Researcher: The target is L-rhamnose mutarotase from Thermoplasmata: MRYAFHLRLKEGSEEEYTRRHKNVWPEMLDLLKRAGIRNYSIFIDGTDVFGYWECDNPSATLSAINNSEINSKWQTFMSDIIITPPAERTGTGMDEVFYLP

The starting nanobody, numbered sequentially, is: EVQLVESGGGLVQPGGSLTLSCAASGFDLRFNPMAWYRQAPGKKRELVAGITQAGITGYMDSVKGRFTISRDNAKNSVYLQMNSLRAEDTAVYYCATIHYFEGQWIELGDEYNLWGQGTLVTVSS

Structure prediction before any mutation:
Amino acid sequence: MRYAFHLRLKEGSEEEYTRRHKNVWPEMLDLLKRAGIRNYSIFIDGTDVFGYWECDNPSATLSAINNSEINSKWQTFMSDIIITPPAERTGTGMDEVFYLP
Amino acid sequence: EVQLVESGGGLVQPGGSLTLSCAASGFDLRFNPMAWYRQAPGKKRELVAGITQAGITGYMDSVKGRFTISRDNAKNSVYLQMNSLRAEDTAVYYCATIHYFEGQWIELGDEYNLWGQGTLVTVSS
Repeated sequence: MRYAFHLRLKEGSEEEYTRRHKNVWPEMLDLLKRAGIRNYSIFIDGTDVFGYWECDNPSATLSAINNSEINSKWQTFMSDIIITPPAERTGTGMDEVFYLP
Repeated sequence: EVQLVESGGGLVQPGGSLTLSCAASGFDLRFNPMAWYRQAPGKKRELVAGITQAGITGYMDSVKGRFTISRDNAKNSVYLQMNSLRAEDTAVYYCATIHYFEGQWIELGDEYNLWGQGTLVTVSS
């Protein structure tokens, strides 16, 4: 699975978002790798954030991440600067319109 | 054996309030993000609200400020408090499991989630 997403930051949180992602907790990094996340990149332009990641088994990957205490702590840590997307934006992420292997 | 059971639906006047309940059996809610969905006649099912195991919540725009999702891990239950109800809120409401990662509510397909049978909410004068 290739997953792309967009989210918004609260105004004035751009630098803090970048700082937190330059200092991702080692245990959180280990979780992402063990869960099978690959090729994870995050891009920022103002308060717009775009992310991309891959995995081979999305159900197993997301279950391992959701069942982890370190992920819960990370999501809580990030919740003060991320504007949670409206629920209407659920699904498999952004539509993929081009792929070059 | 594993199931989600919704309750609390009914007929209510515009501007009224209802509380929906979702009791889980056969599994532990502490380890799952949970959601309320709704489906009105002739419309696609939509995610109304989600709550993570850490208590992070998300709402669809049309219900933000009126609806509150909560969880009680001791009772293995999730709730939806619905205030200031409108005719447009008339639907069958479903409790379900969901995924949450990097600020995103993620659906992998109906077969990967556990769903309740639904409870009908009718808002009519």

Modeller: All the structures and binding effects we discuss are computed, not measured.

Researcher: In the binder's CDR3, I106 rests against target Y3 and L62. What does I106->D do?

Modeller: The mutant is predicted to bind worse. Aspartate loses both contacts and only grazes target T92, probably because a short, charged side chain suits that hydrophobic patch poorly.

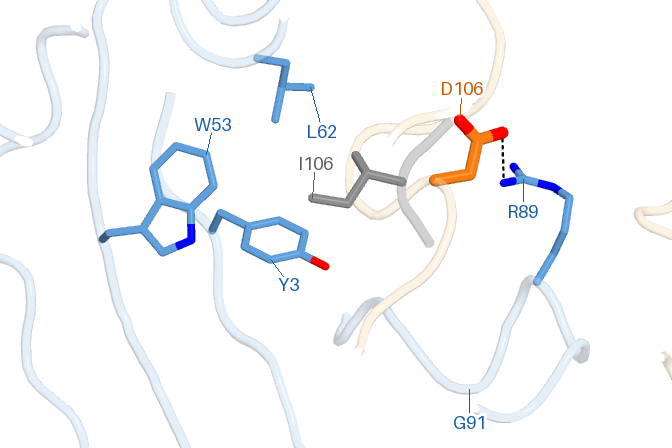
I106->D, with the old side chain gray, the new one orange and target residues, including Y3 and L62, blue. Throughout, dashed lines are the polar contacts of just the one model drawn; the discussion ignores those that don't recur across predictions.

Researcher: And T57->N in CDR2, where threonine hardly reaches target T84?

Modeller: Predicted binding is about the same, so the parent stays. Asparagine is equally peripheral, although binder E102 gains a hydrogen bond to target W74.

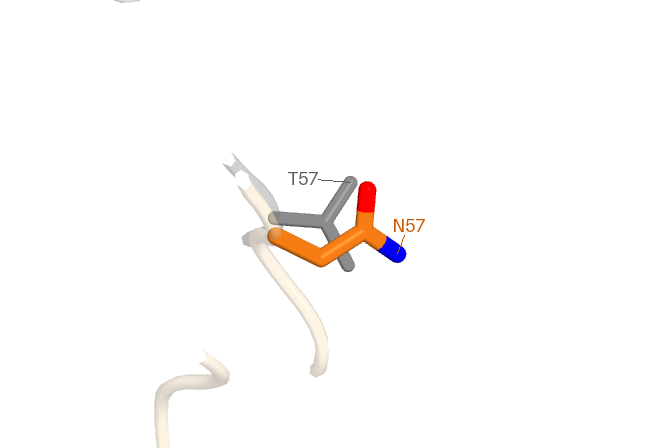
T57->N, with no target residue near enough to draw.

Researcher: CDR3's Y112 lies against target S59. What about Y112->R?

Modeller: The modelled interaction hardly changes. Arginine only brushes S59, suggesting that the ring's contact matters little.

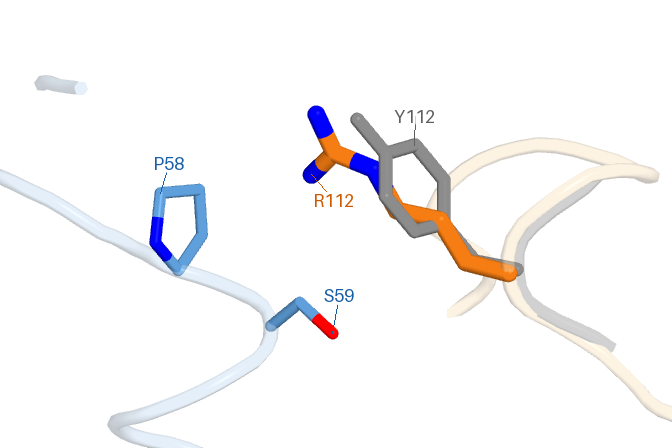
Y112->R beside target P58 and S59.

Researcher: What comes of I98->Q + I106->A in CDR3? I98 skims target N66, while I106 meets target Y3 and L62.

Modeller: The modelled interaction gets weaker. Glutamine still skims N66, but alanine loses L62 and scarcely reaches Y3, and binder E102 loses its hydrogen bond to target Y40. Lost bulk at 106 is a plausible cause, though the mutations aren't separated.

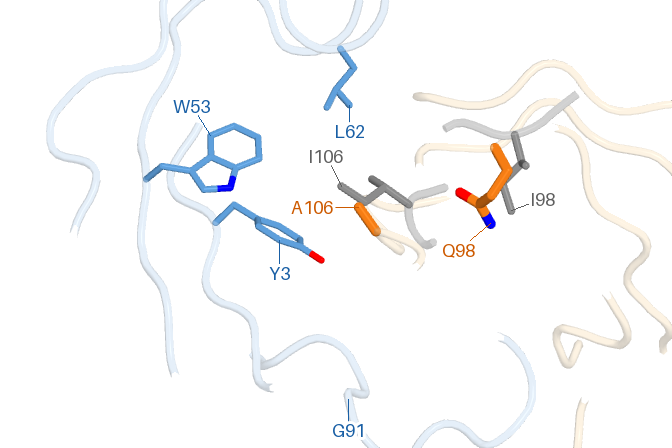
I98->Q + I106->A, with target Y3, W53 and L62.

Researcher: Take A54->H + W105->E. CDR2's A54 is just within reach of target S72 and T76, and CDR3's W105 leans on target T90.

Modeller: This pair is predicted to bind worse. Histidine packs against T76 and glutamate's backbone hydrogen-bonds to target T92, but the pose shifts, and binder P33 and Q53 lose contacts with target N66. The new contacts apparently don't repay those losses.

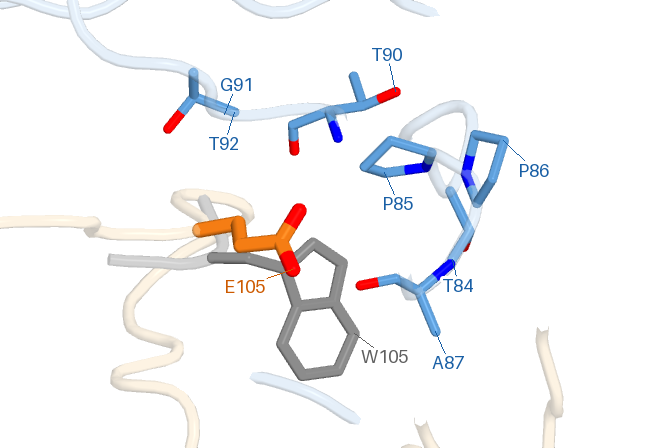
W105->E near target A87, T90, G91 and T92.

Researcher: What if Y112->L replaces the binder's ring against target S59?

Modeller: Predicted binding stays roughly level, though leucine makes no lasting contact. That again suggests a minor position.

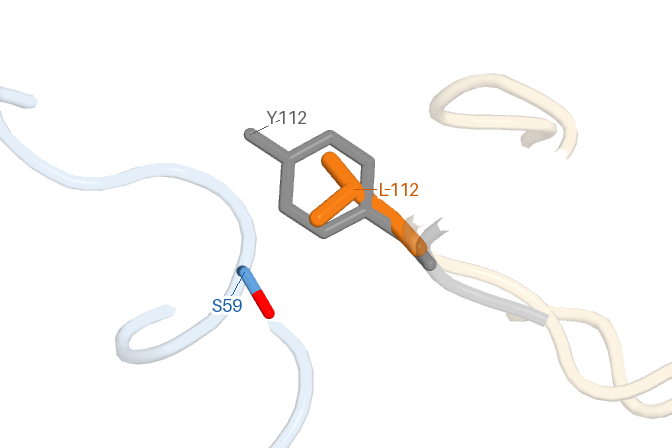
Y112->L beside target S59.

Researcher: How about F31->N + Y100->F? CDR1's F31 grazes target N66 and N67. CDR3's Y100 touches target Q75 and hydrogen-bonds to N66 through its backbone.

Modeller: There is little change in predicted binding. Asparagine settles against N67, while phenylalanine keeps both of tyrosine's contacts and adds target T84. The hydroxyl looks dispensable.

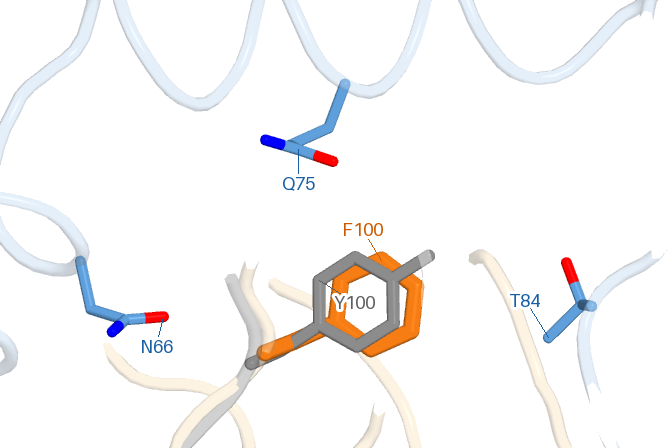
Y100->F with target N66, Q75 and T84.

Researcher: CDR3's L108 covers target P58, S59 and L62. How does L108->I fare?

Modeller: It is predicted to bind about as well as the parent. Isoleucine keeps those contacts and adds target M1, so either hydrophobic shape seems to fit.

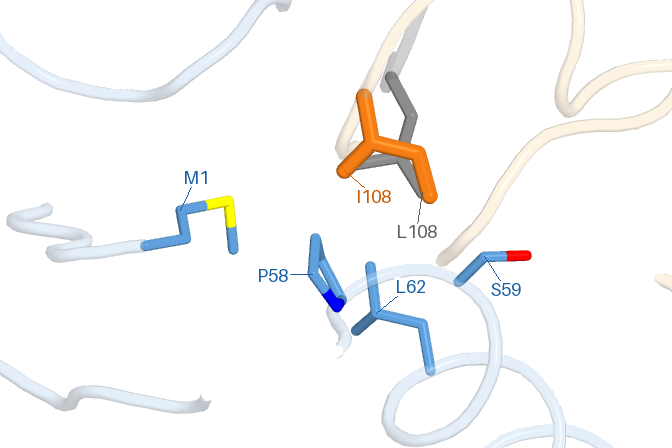
L108->I among target M1, P58, S59 and L62.

Researcher: And E102->D + Y112->N? CDR3's E102 touches target F5 and Y40, hydrogen-bonding to the latter, while binder Y112 meets target S59.

Modeller: The modelled interaction is about as strong as before. Aspartate retains F5 and the hydrogen bond, which may be why shortening is tolerated, and asparagine scarcely reaches S59. The starting sequence remains the parent.

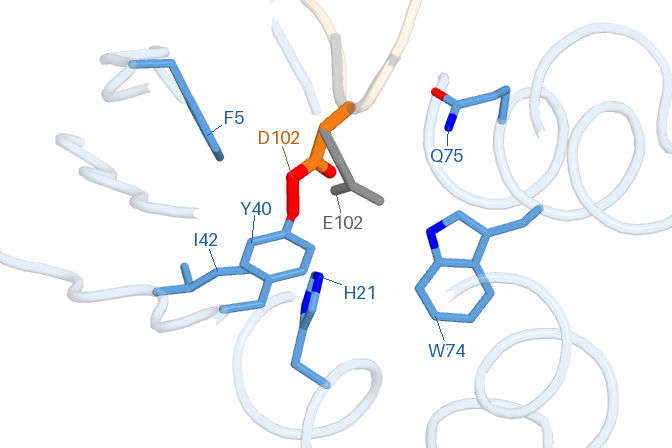
E102->D near target F5, Y40 and W74.

Researcher: CDR3's H99 touches target L62 and hydrogen-bonds to target N66. What happens with H99->Y?

Modeller: This mutant is predicted to bind better and becomes the parent. Tyrosine gives up the hydrogen bond but lies across target S59 and L62, and binder W105 gains a backbone hydrogen bond with target G91. The larger ring may cover the target helix better.

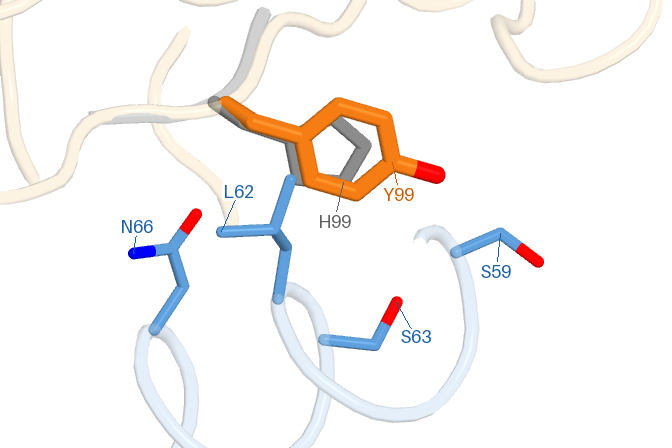
H99->Y along target S59, L62, S63 and N66.

Researcher: On that parent, what does I106->N do at the contact with target Y3 and L62?

Modeller: The modelled interaction gets much weaker. Asparagine leaves both and merely brushes target G91. Since it is neutral, lost hydrophobic packing seems costly even without a charge.

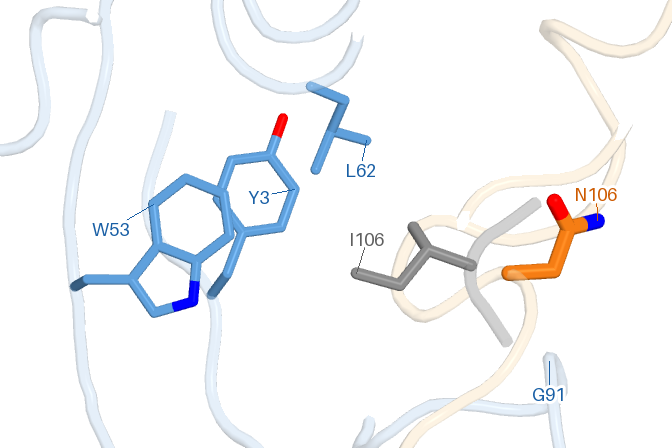
I106->N with target Y3, L62 and G91.

Researcher: Consider Y100->S + G103->M in CDR3. Y100 contacts target N66 and Q75, while G103 hardly reaches target L7 and P85.

Modeller: The pair is predicted to bind far worse. No reliable pose emerges, so contacts can't explain it. Losing the ring or glycine's flexibility might disturb the loop.

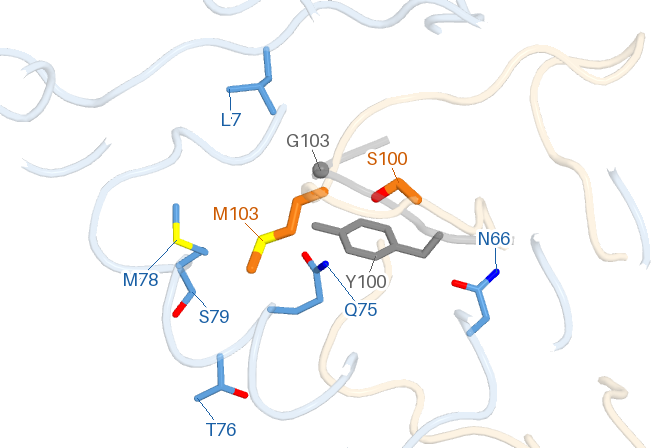
Y100->S + G103->M, with target L7, N66, Q75 and S79.

Researcher: What about T57->S + I106->E, changing the binder's faint contact with target T84 and its packing against target Y3 and L62?

Modeller: Here the modelled interaction is far weaker. Serine stays peripheral, and glutamate touches target L62 and T92 but loses Y3. Given the other mutants at 106, I suspect the carboxylate on that hydrophobic patch.

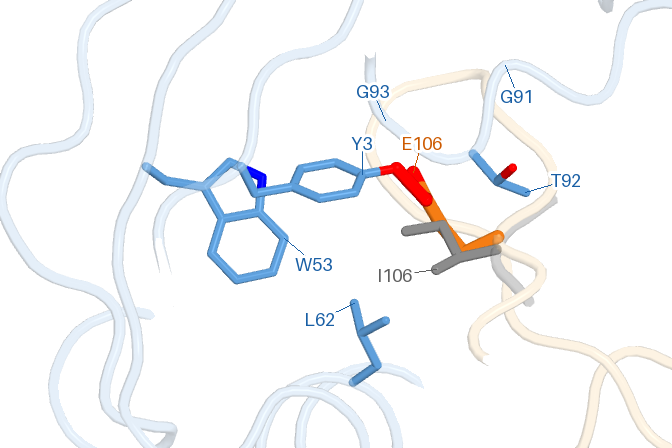
I106->E near target Y3, L62 and T92.

Researcher: And I106->V + L108->V? Both old residues touch target L62, the first also meeting target Y3 and the second target P58 and S59.

Modeller: That mutant is predicted to bind worse. V106 keeps its partners, while V108 exchanges S59 for target M1. Smaller side chains may fill the space less snugly, but either mutation could be responsible.

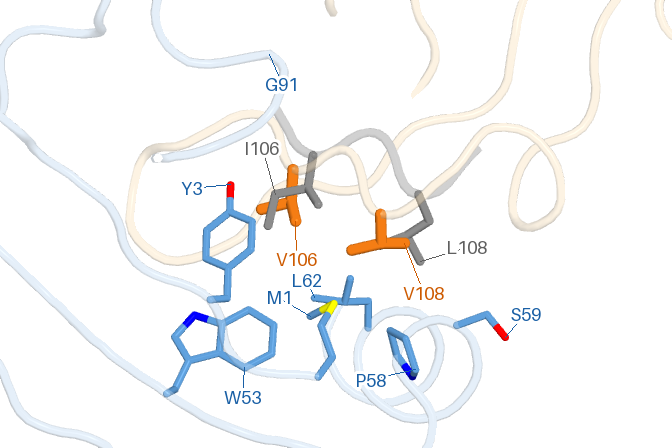
I106->V + L108->V, with target M1, Y3, P58, S59 and L62.

Researcher: CDR3's F101 sits among target L32, I37, Y40, W53, L62 and I65. What does F101->Y do?

Modeller: It weakens the modelled interaction. Tyrosine hydrogen-bonds to Y40 but loses I37, W53 and L62, and binder E102 loses its own bond to Y40. This largely hydrophobic pocket seems to accept a hydroxyl only at the expense of packing.

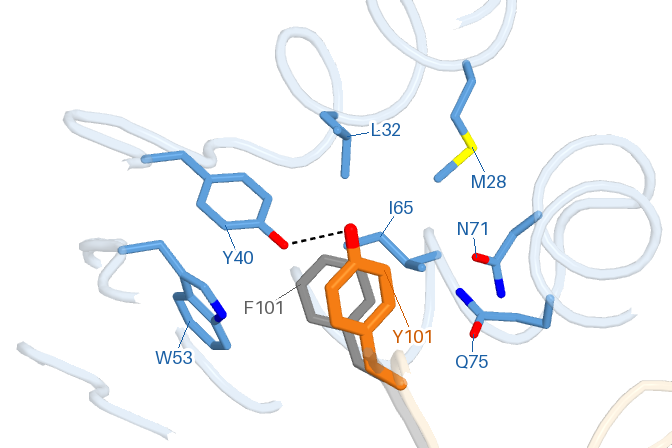
F101->Y among target L32, Y40, W53 and I65.

Researcher: How does G103->M + E107->I fare? In CDR3, the glycine skims target L7 and P85, and the glutamate rests on target G91.

Modeller: It is predicted to bind better, and both mutations join the parent. Methionine packs against target L7, S79, I82 and P85, while isoleucine stays on G91 and pairs backbones with it. Binder F31 and Q53 also gain hydrogen bonds to target N67. Filling a mostly hydrophobic space and shedding a charge could each help, but neither is isolated. The result also points to Y100->S as the likelier problem in the earlier pair with methionine.

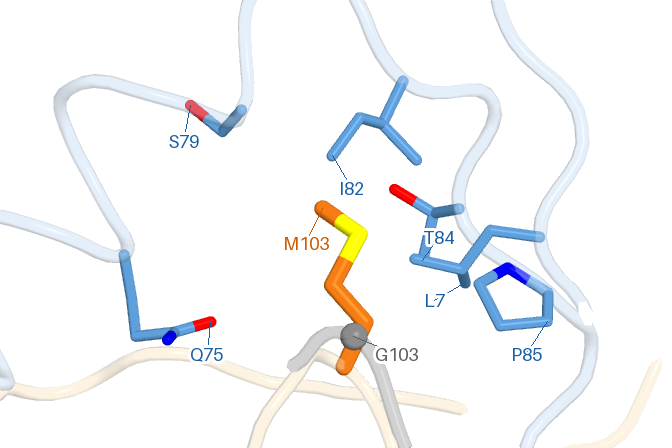
G103->M with target L7, S79, I82 and P85.

Researcher: What about Y100->W + F101->E? Binder Y100 meets target N66 and Q75, and binder F101 occupies the pocket around target Y40 and W53.

Modeller: This mutant is predicted to bind much worse, with no trustworthy pose to inspect. A charge in the hydrophobic pocket is a likely cause, though tryptophan's bulk may contribute.

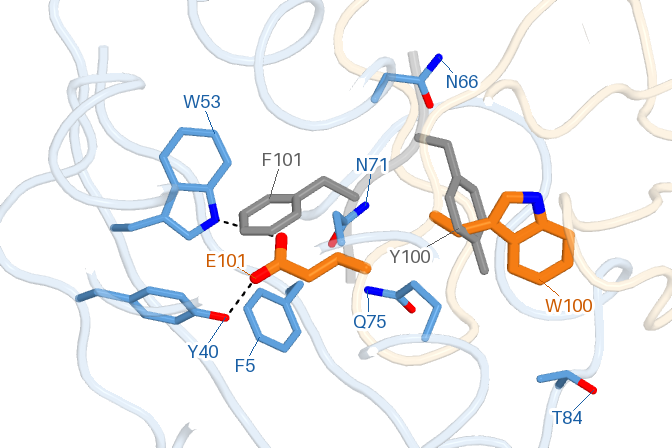
Y100->W + F101->E, with target Y40, W53, N66 and Q75.

Researcher: Which design comes out best overall?

Modeller: The one carrying H99->Y + G103->M + E107->I. It has a confidently modelled interface and is predicted to bind far better than the start: EVQLVESGGGLVQPGGSLTLSCAASGFDLRFNPMAWYRQAPGKKRELVAGITQAGITGYMDSVKGRFTISRDNAKNSVYLQMNSLRAEDTAVYYCATIYYFEMQWIILGDEYNLWGQGTLVTVSS

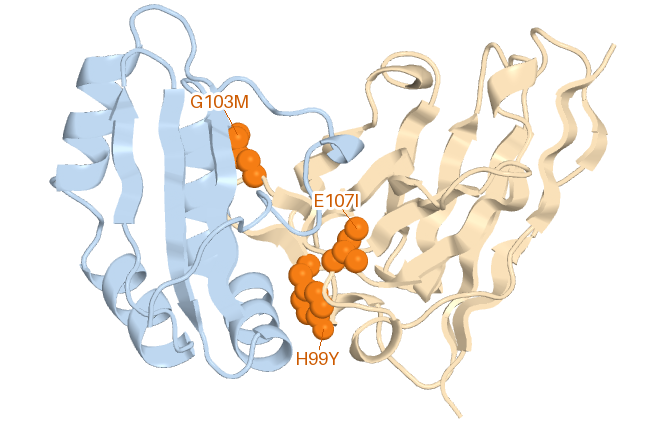
The final complex, with the target pale blue, the binder pale orange and the side chains from H99->Y + G103->M + E107->I as orange spheres.

Researcher: So what does this target want from a binder?

Modeller: The predictions favor a CDR3 that covers its hydrophobic surfaces. That means phenylalanine at 101 in the pocket around target W53, isoleucine at 106 against target Y3 and L62, and leucine or isoleucine at 108. Tyrosine is preferred to histidine at 99, and methionine at 103 is favored together with isoleucine at 107. Phenylalanine or tyrosine at 100 and an acidic residue at 102 that hydrogen-bonds to target Y40 look worth keeping, while 57 and 112 tolerate change. The predictions argue against polar or charged side chains at 101 and 106 and against shrinking 106 and 108 together. Serine at 100 and glutamate at 105 also look risky, though each appears only alongside another mutation.